Student: The target is an SRPBCC family protein from Azospirillum: MKAMLGVSALGALMVAATAPAMALEVREQATIKAPIEQVWKQIAPFCAIADWHPAVEGCTLRKTGGMQERDLALKGGGAIQERLVSVSAGKHRLRYTLLNGPLPVKNYSSTIRLGAVDARTTRVTWSSSFEASGASDAEARKTIAGIYTSGFEGLRKRLDSAQ

The starting nanobody is: QVKLQESGGGLVQPGGSLRLSCASSVPVSKFIEMGWYRQAPGKQRELVAGINLFGYKNYADSVKGRFTISRDDAKNTVFLQMNSLTTEDTAVYYCNAKRLRGGEEYDYWGQGTQVTVSS

Folding the sequences together gives this model.
Amino acid sequence: MKAMLGVSALGALMVAATAPAMALEVREQATIKAPIEQVWKQIAPFCAIADWHPAVEGCTLRKTGGMQERDLALKGGGAIQERLVSVSAGKHRLRYTLLNGPLPVKNYSSTIRLGAVDARTTRVTWSSSFEASGASDAEARKTIAGIYTSGFEGLRKRLDSAQ
Amino acid sequence: QVKLQESGGGLVQPGGSLRLSCASSVPVSKFIEMGWYRQAPGKQRELVAGINLFGYKNYADSVKGRFTISRDDAKNTVFLQMNSLTTEDTAVYYCNAKRLRGGEEYDYWGQGTQVTVSS
Repeated sequence: MKAMLGVSALGALMVAATAPAMALEVREQATIKAPIEQVWKQIAPFCAIADWHPAVEGCTLRKTGGMQERDLALKGGGAIQERLVSVSAGKHRLRYTLLNGPLPVKNYSSTIRLGAVDARTTRVTWSSSFEASGASDAEARKTIAGIYTSGFEGLRKRLDSAQ
Repeated sequence: QVKLQESGGGLVQPGGSLRLSCASSVPVSKFIEMGWYRQAPGKQRELVAGINLFGYKNYADSVKGRFTISRDDAKNTVFLQMNSLTTEDTAVYYCNAKRLRGGEEYDYWGQGTQVTVSS
């Protein structure tokens, strides 16, 4: 009689590895036919976005714990709350984070930075990092990019001297 | 040259579901708002559901809880999921999109897709 040794199959405990969430990046650029200081004057006030972004209906400033925040009212309904991180007039750079809103993202931070192309032309770079939330990565990227390119169209309308 | 093409309409029994699609010839992220309107015979066109550039959704009271609007920017498509349909939902459904060009707002409309809810 040959005894069959049963090899017990090791039960593989499926331990879900907690992978770090992959940060997405969006970077959009446009040129504005205006001197850098004129463009900066339009962008640097935190609520000025309501004057130049065509999809923003209104903006209210608020302070929370010494931190400057803005509440954006949106065309078509809804609101966005954002917190100012830093403003550097010398670097022509504005940084902010998202606190709340309908955007399909979380952990969103963003930078608007200007560079002079020449004395009459400014390059605007609008960039961010975030994770997708309630949408695919591709969908979240395109939503954010569309917000930025729509904003650039509004900036050109306000600032391009050749209109 | 903006074209909106609806699909997914048809005949369905009361209590049934349909999913409408609106394909755009340009990226949907170029629109500040998109939505679905409907028109029953002899009635005015009415808003059913809208979604703005930022993802905020709104609905007519008559469809809240039954209909869901969504957009997929990677597919350049807006969807309307319609559940728990009744005969009162029978209409031609139109896709609408609003775009800013040169600071002026333009409306674009699809040709419509028929939804008929009947026993």

Tutor: The structures here are computer models, and every effect on binding is a prediction drawn from them rather than a measurement.

Student: Numbering each chain sequentially, I start with a statement: N52Y would impair recognition of the target. True?

Tutor: True, recognition is predicted to suffer badly. The binder's N52, in CDR2, hydrogen bonds to the backbone of target K75 and G77. With tyrosine, no reliable complex emerges. A small amide suits exposed loop backbone, and a bulky ring probably cannot fit there.

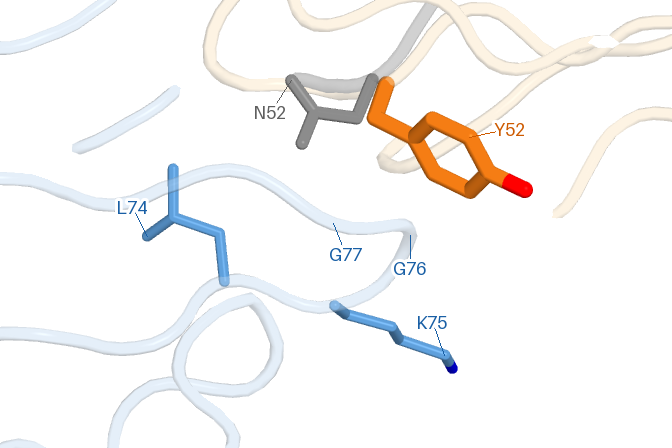
N52Y beside target L74, K75, G76 and G77, with the old side chain gray, the new one orange and target residues blue. Each close-up shows one of several predicted models, with close polar atoms joined by dashes; the text follows the consensus of the predictions, so the two can differ.

Student: Rate G55L as positive, negative, or null for affinity.

Tutor: Positive, the prediction says. The binder's G55, in CDR2, only grazes target P102, whereas leucine rests against target P104 and T143. The added nonpolar contact seems to outweigh the loss of hydrogen bonds from the binder's framework D73 to T143. This variant becomes the incumbent, the design to beat.

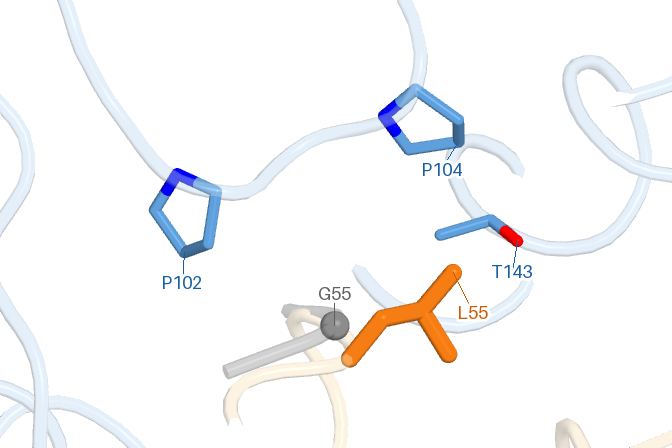
G55L with target P102, P104 and T143.

Student: How does the L53V variant fare against the incumbent?

Tutor: It fares far worse in the model. The binder's L53, in CDR2, lies against target A55 and I147, while the shorter valine reaches only I147. Elsewhere, binder I32 leaves target K75, and binder G102 gains a backbone hydrogen bond to target E153. Leucine's length apparently matters for spanning this nonpolar patch.

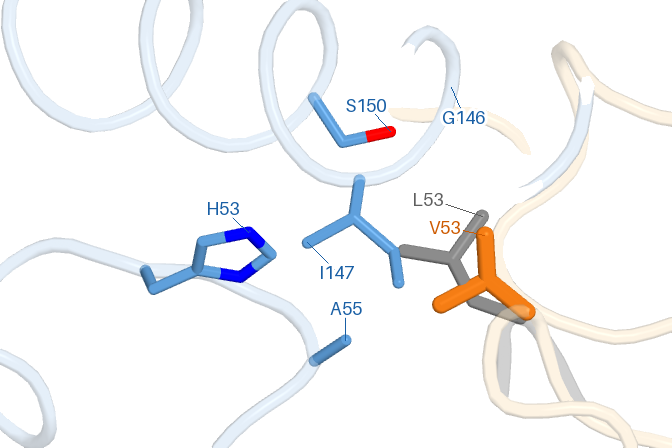
L53V among target H53, A55, G146, I147 and S150.

Student: Relative to the incumbent, would G103S be expected to raise or lower binding?

Tutor: Neither; predicted binding is about unchanged. The binder's G103, in CDR3, hydrogen bonds through its backbone to target K157, and serine leans against that lysine instead. It looks like an even trade, so glycine stays.

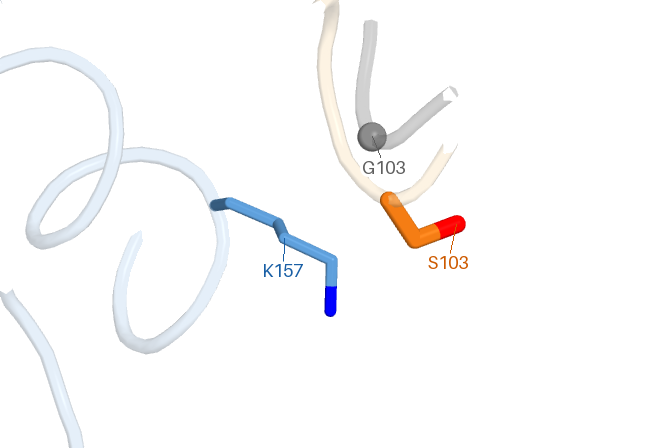
G103S near target K157, with the old binder laid onto the new pose.

Student: Is the L53N variant going to bind the target worse?

Tutor: Yes, far worse by prediction. Leucine's contacts with target A55 and I147 give way to a model with no trustworthy placement of the binder. Asparagine is close to leucine in size, but its polar amide is probably a poor match for these hydrocarbon side chains.

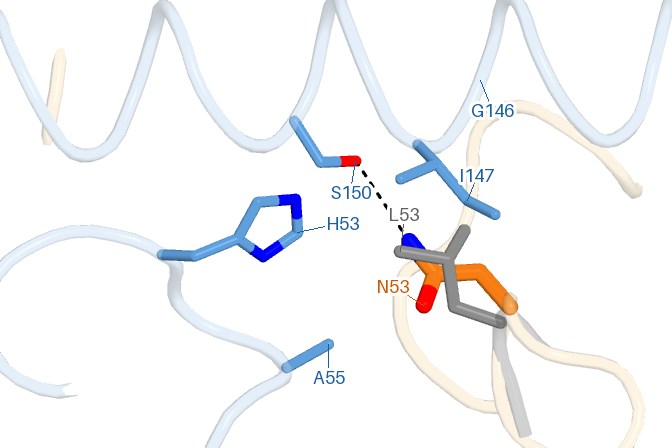
L53N with target H53, A55, G146, I147 and S150.

Student: N58T would impair recognition of the target. True?

Tutor: Not true; modelled recognition stays steady. In the incumbent, the CDR2 residue N58 only brushes target G76, and threonine does the same. Either small polar side chain seems acceptable, and asparagine is kept.

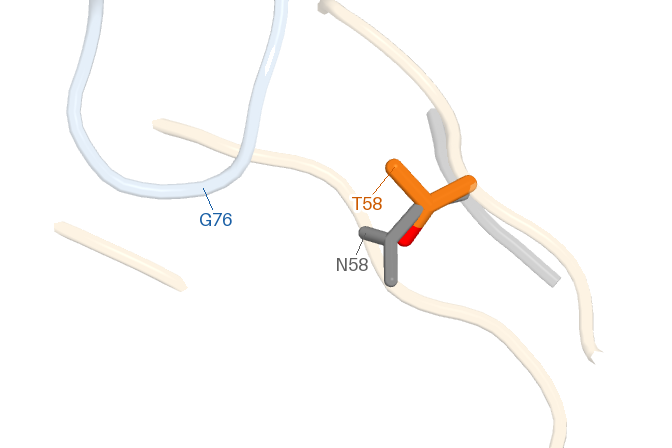
N58T next to target G76.

Student: Is L53Y positive, negative, or null for affinity?

Tutor: Strongly negative, according to the prediction. Where leucine fits against target A55 and I147, tyrosine yields no convincing docked structure, perhaps because its ring is too large. Together with valine and asparagine, this suggests a site selective for both shape and nonpolar character.

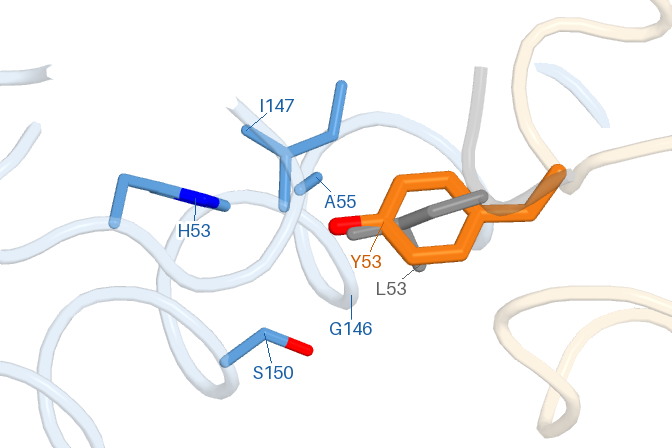
L53Y alongside target H53, A55, G146, I147 and S150.

Student: How does F54Y compare with the incumbent?

Tutor: It is computed to fare much worse. The binder's F54, in CDR2, nestles among target A55, L74, I80, L103 and I147. Tyrosine adds only a hydroxyl, yet the model can no longer settle on a binding arrangement. That hydrophobic pocket probably offers it neither room nor a hydrogen bond to repay the loss of water.

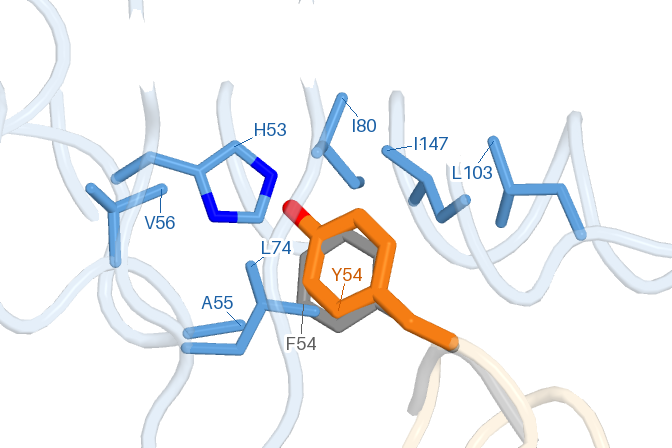
F54Y amid target H53, A55, V56, L74, I80, L103 and I147.

Student: Would I32R be expected to raise or lower binding?

Tutor: Lower it, most likely. The binder's I32, in CDR1, sits against target K75. Arginine keeps that contact and also reaches target A55, but the salt bridge from binder E105 to K75 disappears. Placing a positive charge beside a lysine may cost more than the extra contact earns.

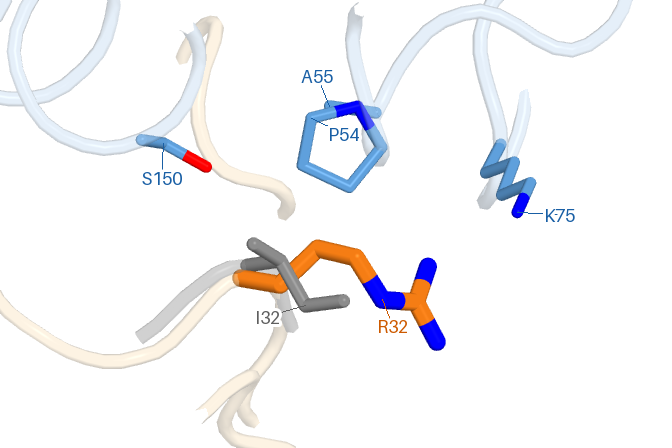
I32R with target P54, A55, K75 and S150.

Student: Is N52Y going to bind worse now that the incumbent carries G55L?

Tutor: Yes, again far worse in the prediction. Asparagine still hydrogen bonds to the backbone of target K75 and G77, and tyrosine again leaves the docking uncertain. The added leucine does not appear to make those bonds dispensable.

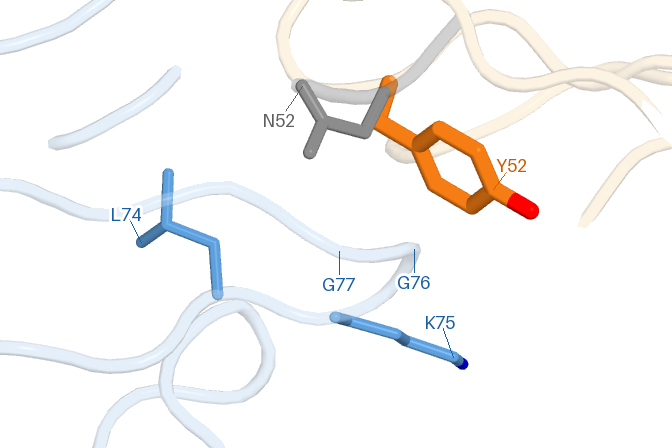
N52Y against target L74, K75, G76 and G77.

Student: E33K would impair recognition of the target. True?

Tutor: True, predicted recognition is impaired. The binder's E33, in CDR1, touches target K75 and hydrogen bonds to the backbone of G76. Lysine merely rests on G76, and binder I32 also loses contact with K75. A positive charge near that target lysine is plausibly unwelcome.

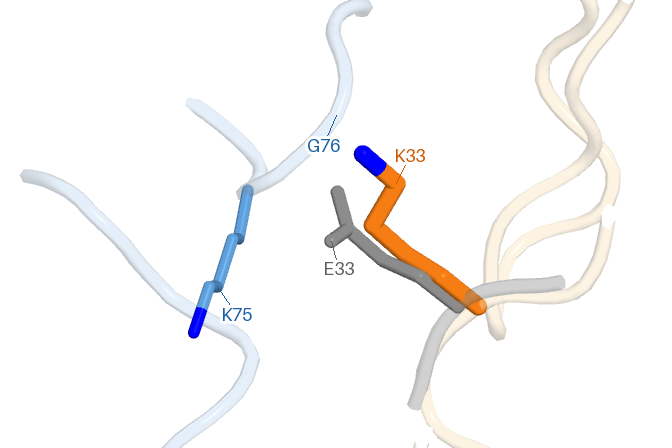
E33K beside target K75 and G76.

Student: Rate E33L as positive, negative, or null for affinity.

Tutor: Strongly positive in the model. Leucine gives up glutamate's hydrogen bond and only skims target K75 and G76, so its own contacts do not explain the gain. Other contacts shift, though: binder I32 moves from target K75 to A55, binder E105 switches its salt bridge from target K75 to K157, and binder G102 gains a backbone hydrogen bond to target E153.

Since leucine beats both glutamate and lysine, an uncharged residue may let the loops settle more favorably. The incumbent is now G55L/E33L.

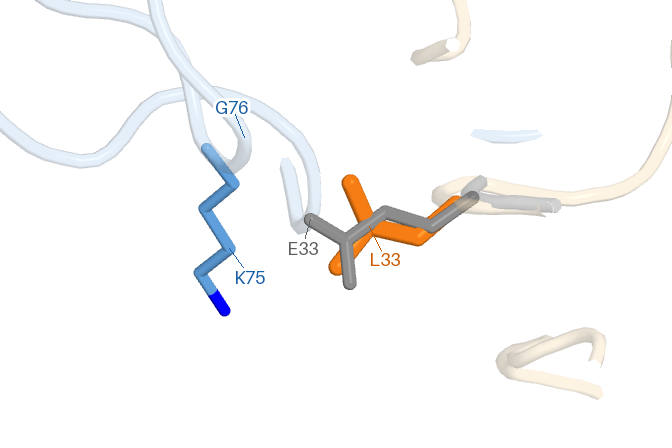
E33L beside target K75 and G76.

Student: How does the K30S variant fare against that incumbent?

Tutor: It is predicted to fare better. The binder's K30, in CDR1, makes only glancing contact with target T149 and S150, and serine just grazes S150. No new interaction accounts for the improvement, though shedding a long, charged side chain with no partner might help. K30S joins the incumbent.

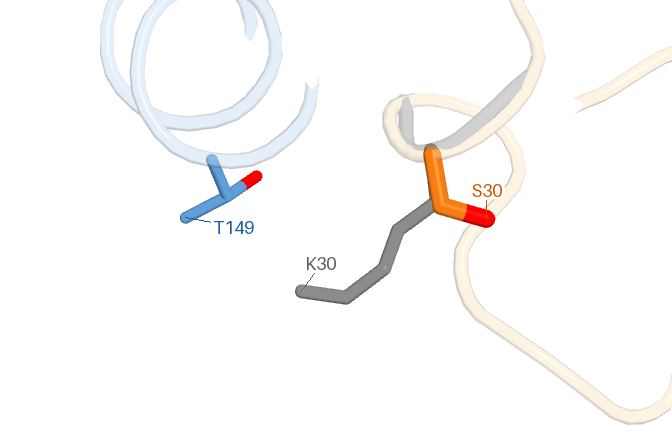
K30S near target T149.

Student: Would S29D be expected to raise or lower binding?

Tutor: Neither; it would likely leave binding unchanged. The binder's S29, in CDR1, lightly touches target K142 and G146, while aspartate forms a salt bridge with K142. Such pairs often gain little where water competes for both charges, which may be the case here. Serine stays.

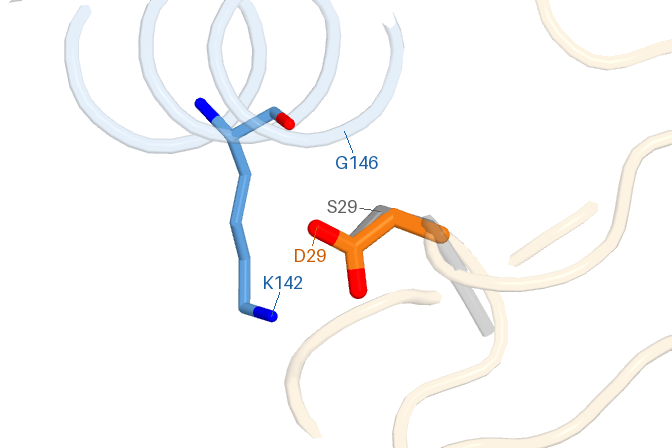
S29D with target K142 and G146.

Student: Is the G102Q variant going to bind the target worse?

Tutor: No, about equally in the prediction. The binder's G102, in CDR3, hydrogen bonds to target E153 through its backbone, and glutamine preserves that bond. Binder D72 also comes near the like-charged target E139, with no evident net cost. The mutation is not carried forward.

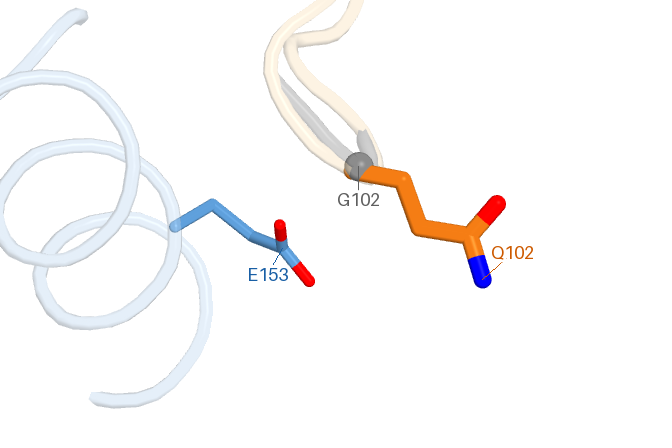
G102Q next to target E153.

Student: G102S would impair recognition of the target. True?

Tutor: Not true; computed recognition holds steady. Serine makes the same backbone hydrogen bond to target E153 as glycine and glutamine do, which suggests the side chain matters little here. The incumbent keeps its glycine.

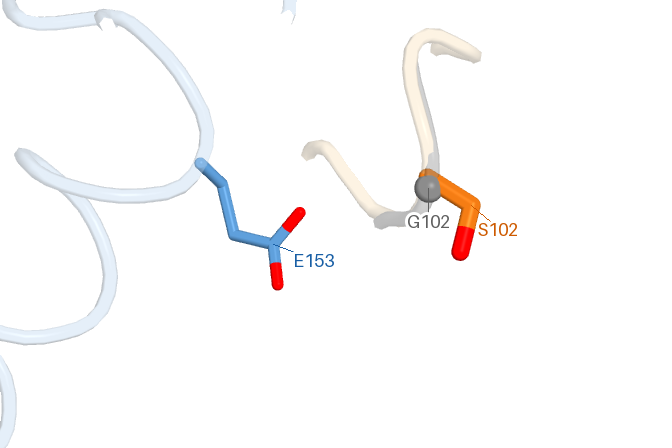
G102S next to target E153.

Student: Which design comes out best overall?

Tutor: K30S/E33L/G55L, which has a confidently modelled interface and is predicted to bind far better than the starting nanobody. Its sequence is: QVKLQESGGGLVQPGGSLRLSCASSVPVSSFILMGWYRQAPGKQRELVAGINLFLYKNYADSVKGRFTISRDDAKNTVFLQMNSLTTEDTAVYYCNAKRLRGGEEYDYWGQGTQVTVSS

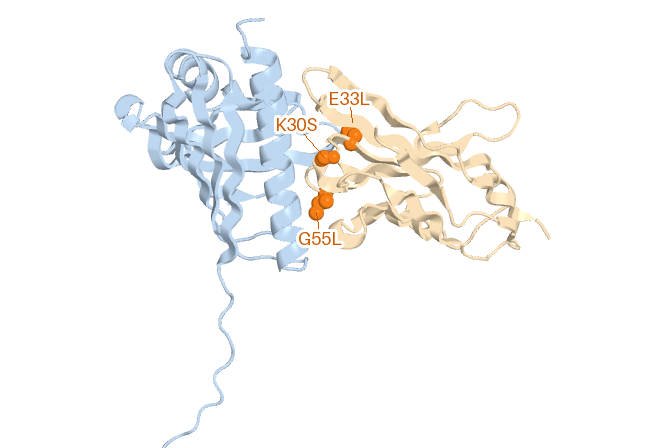
The whole final complex, with the target pale blue, the binder pale orange and side chains that differ from the start as orange spheres.

Student: So what does this target want from a binder?

Tutor: The predictions favor a closely fitted, mostly nonpolar CDR2. They call for phenylalanine at binder position 54, in the pocket of target A55, L74, I80, L103 and I147; leucine at 53, spanning target A55 and I147; and leucine at 55, against target P104 and T143. Asparagine at 52 supplies hydrogen bonds to the backbone of the target's K75 to G77 loop. Binder Y56 covers target G77, G78 and P102, though no variant tests it.

In CDR1, they favor isoleucine at 32, uncharged leucine at 33 and small serine at 30. CDR3 meets the target's E153 and K157 through L100, the backbone at 102 and an E105 salt bridge. Binder positions 29, 58, 102 and 103 tolerate the mutations tried without gaining from them.

The predictions argue against a bulky ring at binder position 52, a shorter, polar or aromatic residue at 53, a hydroxyl on the ring at 54, and positive charge at 32 or 33, near target K75.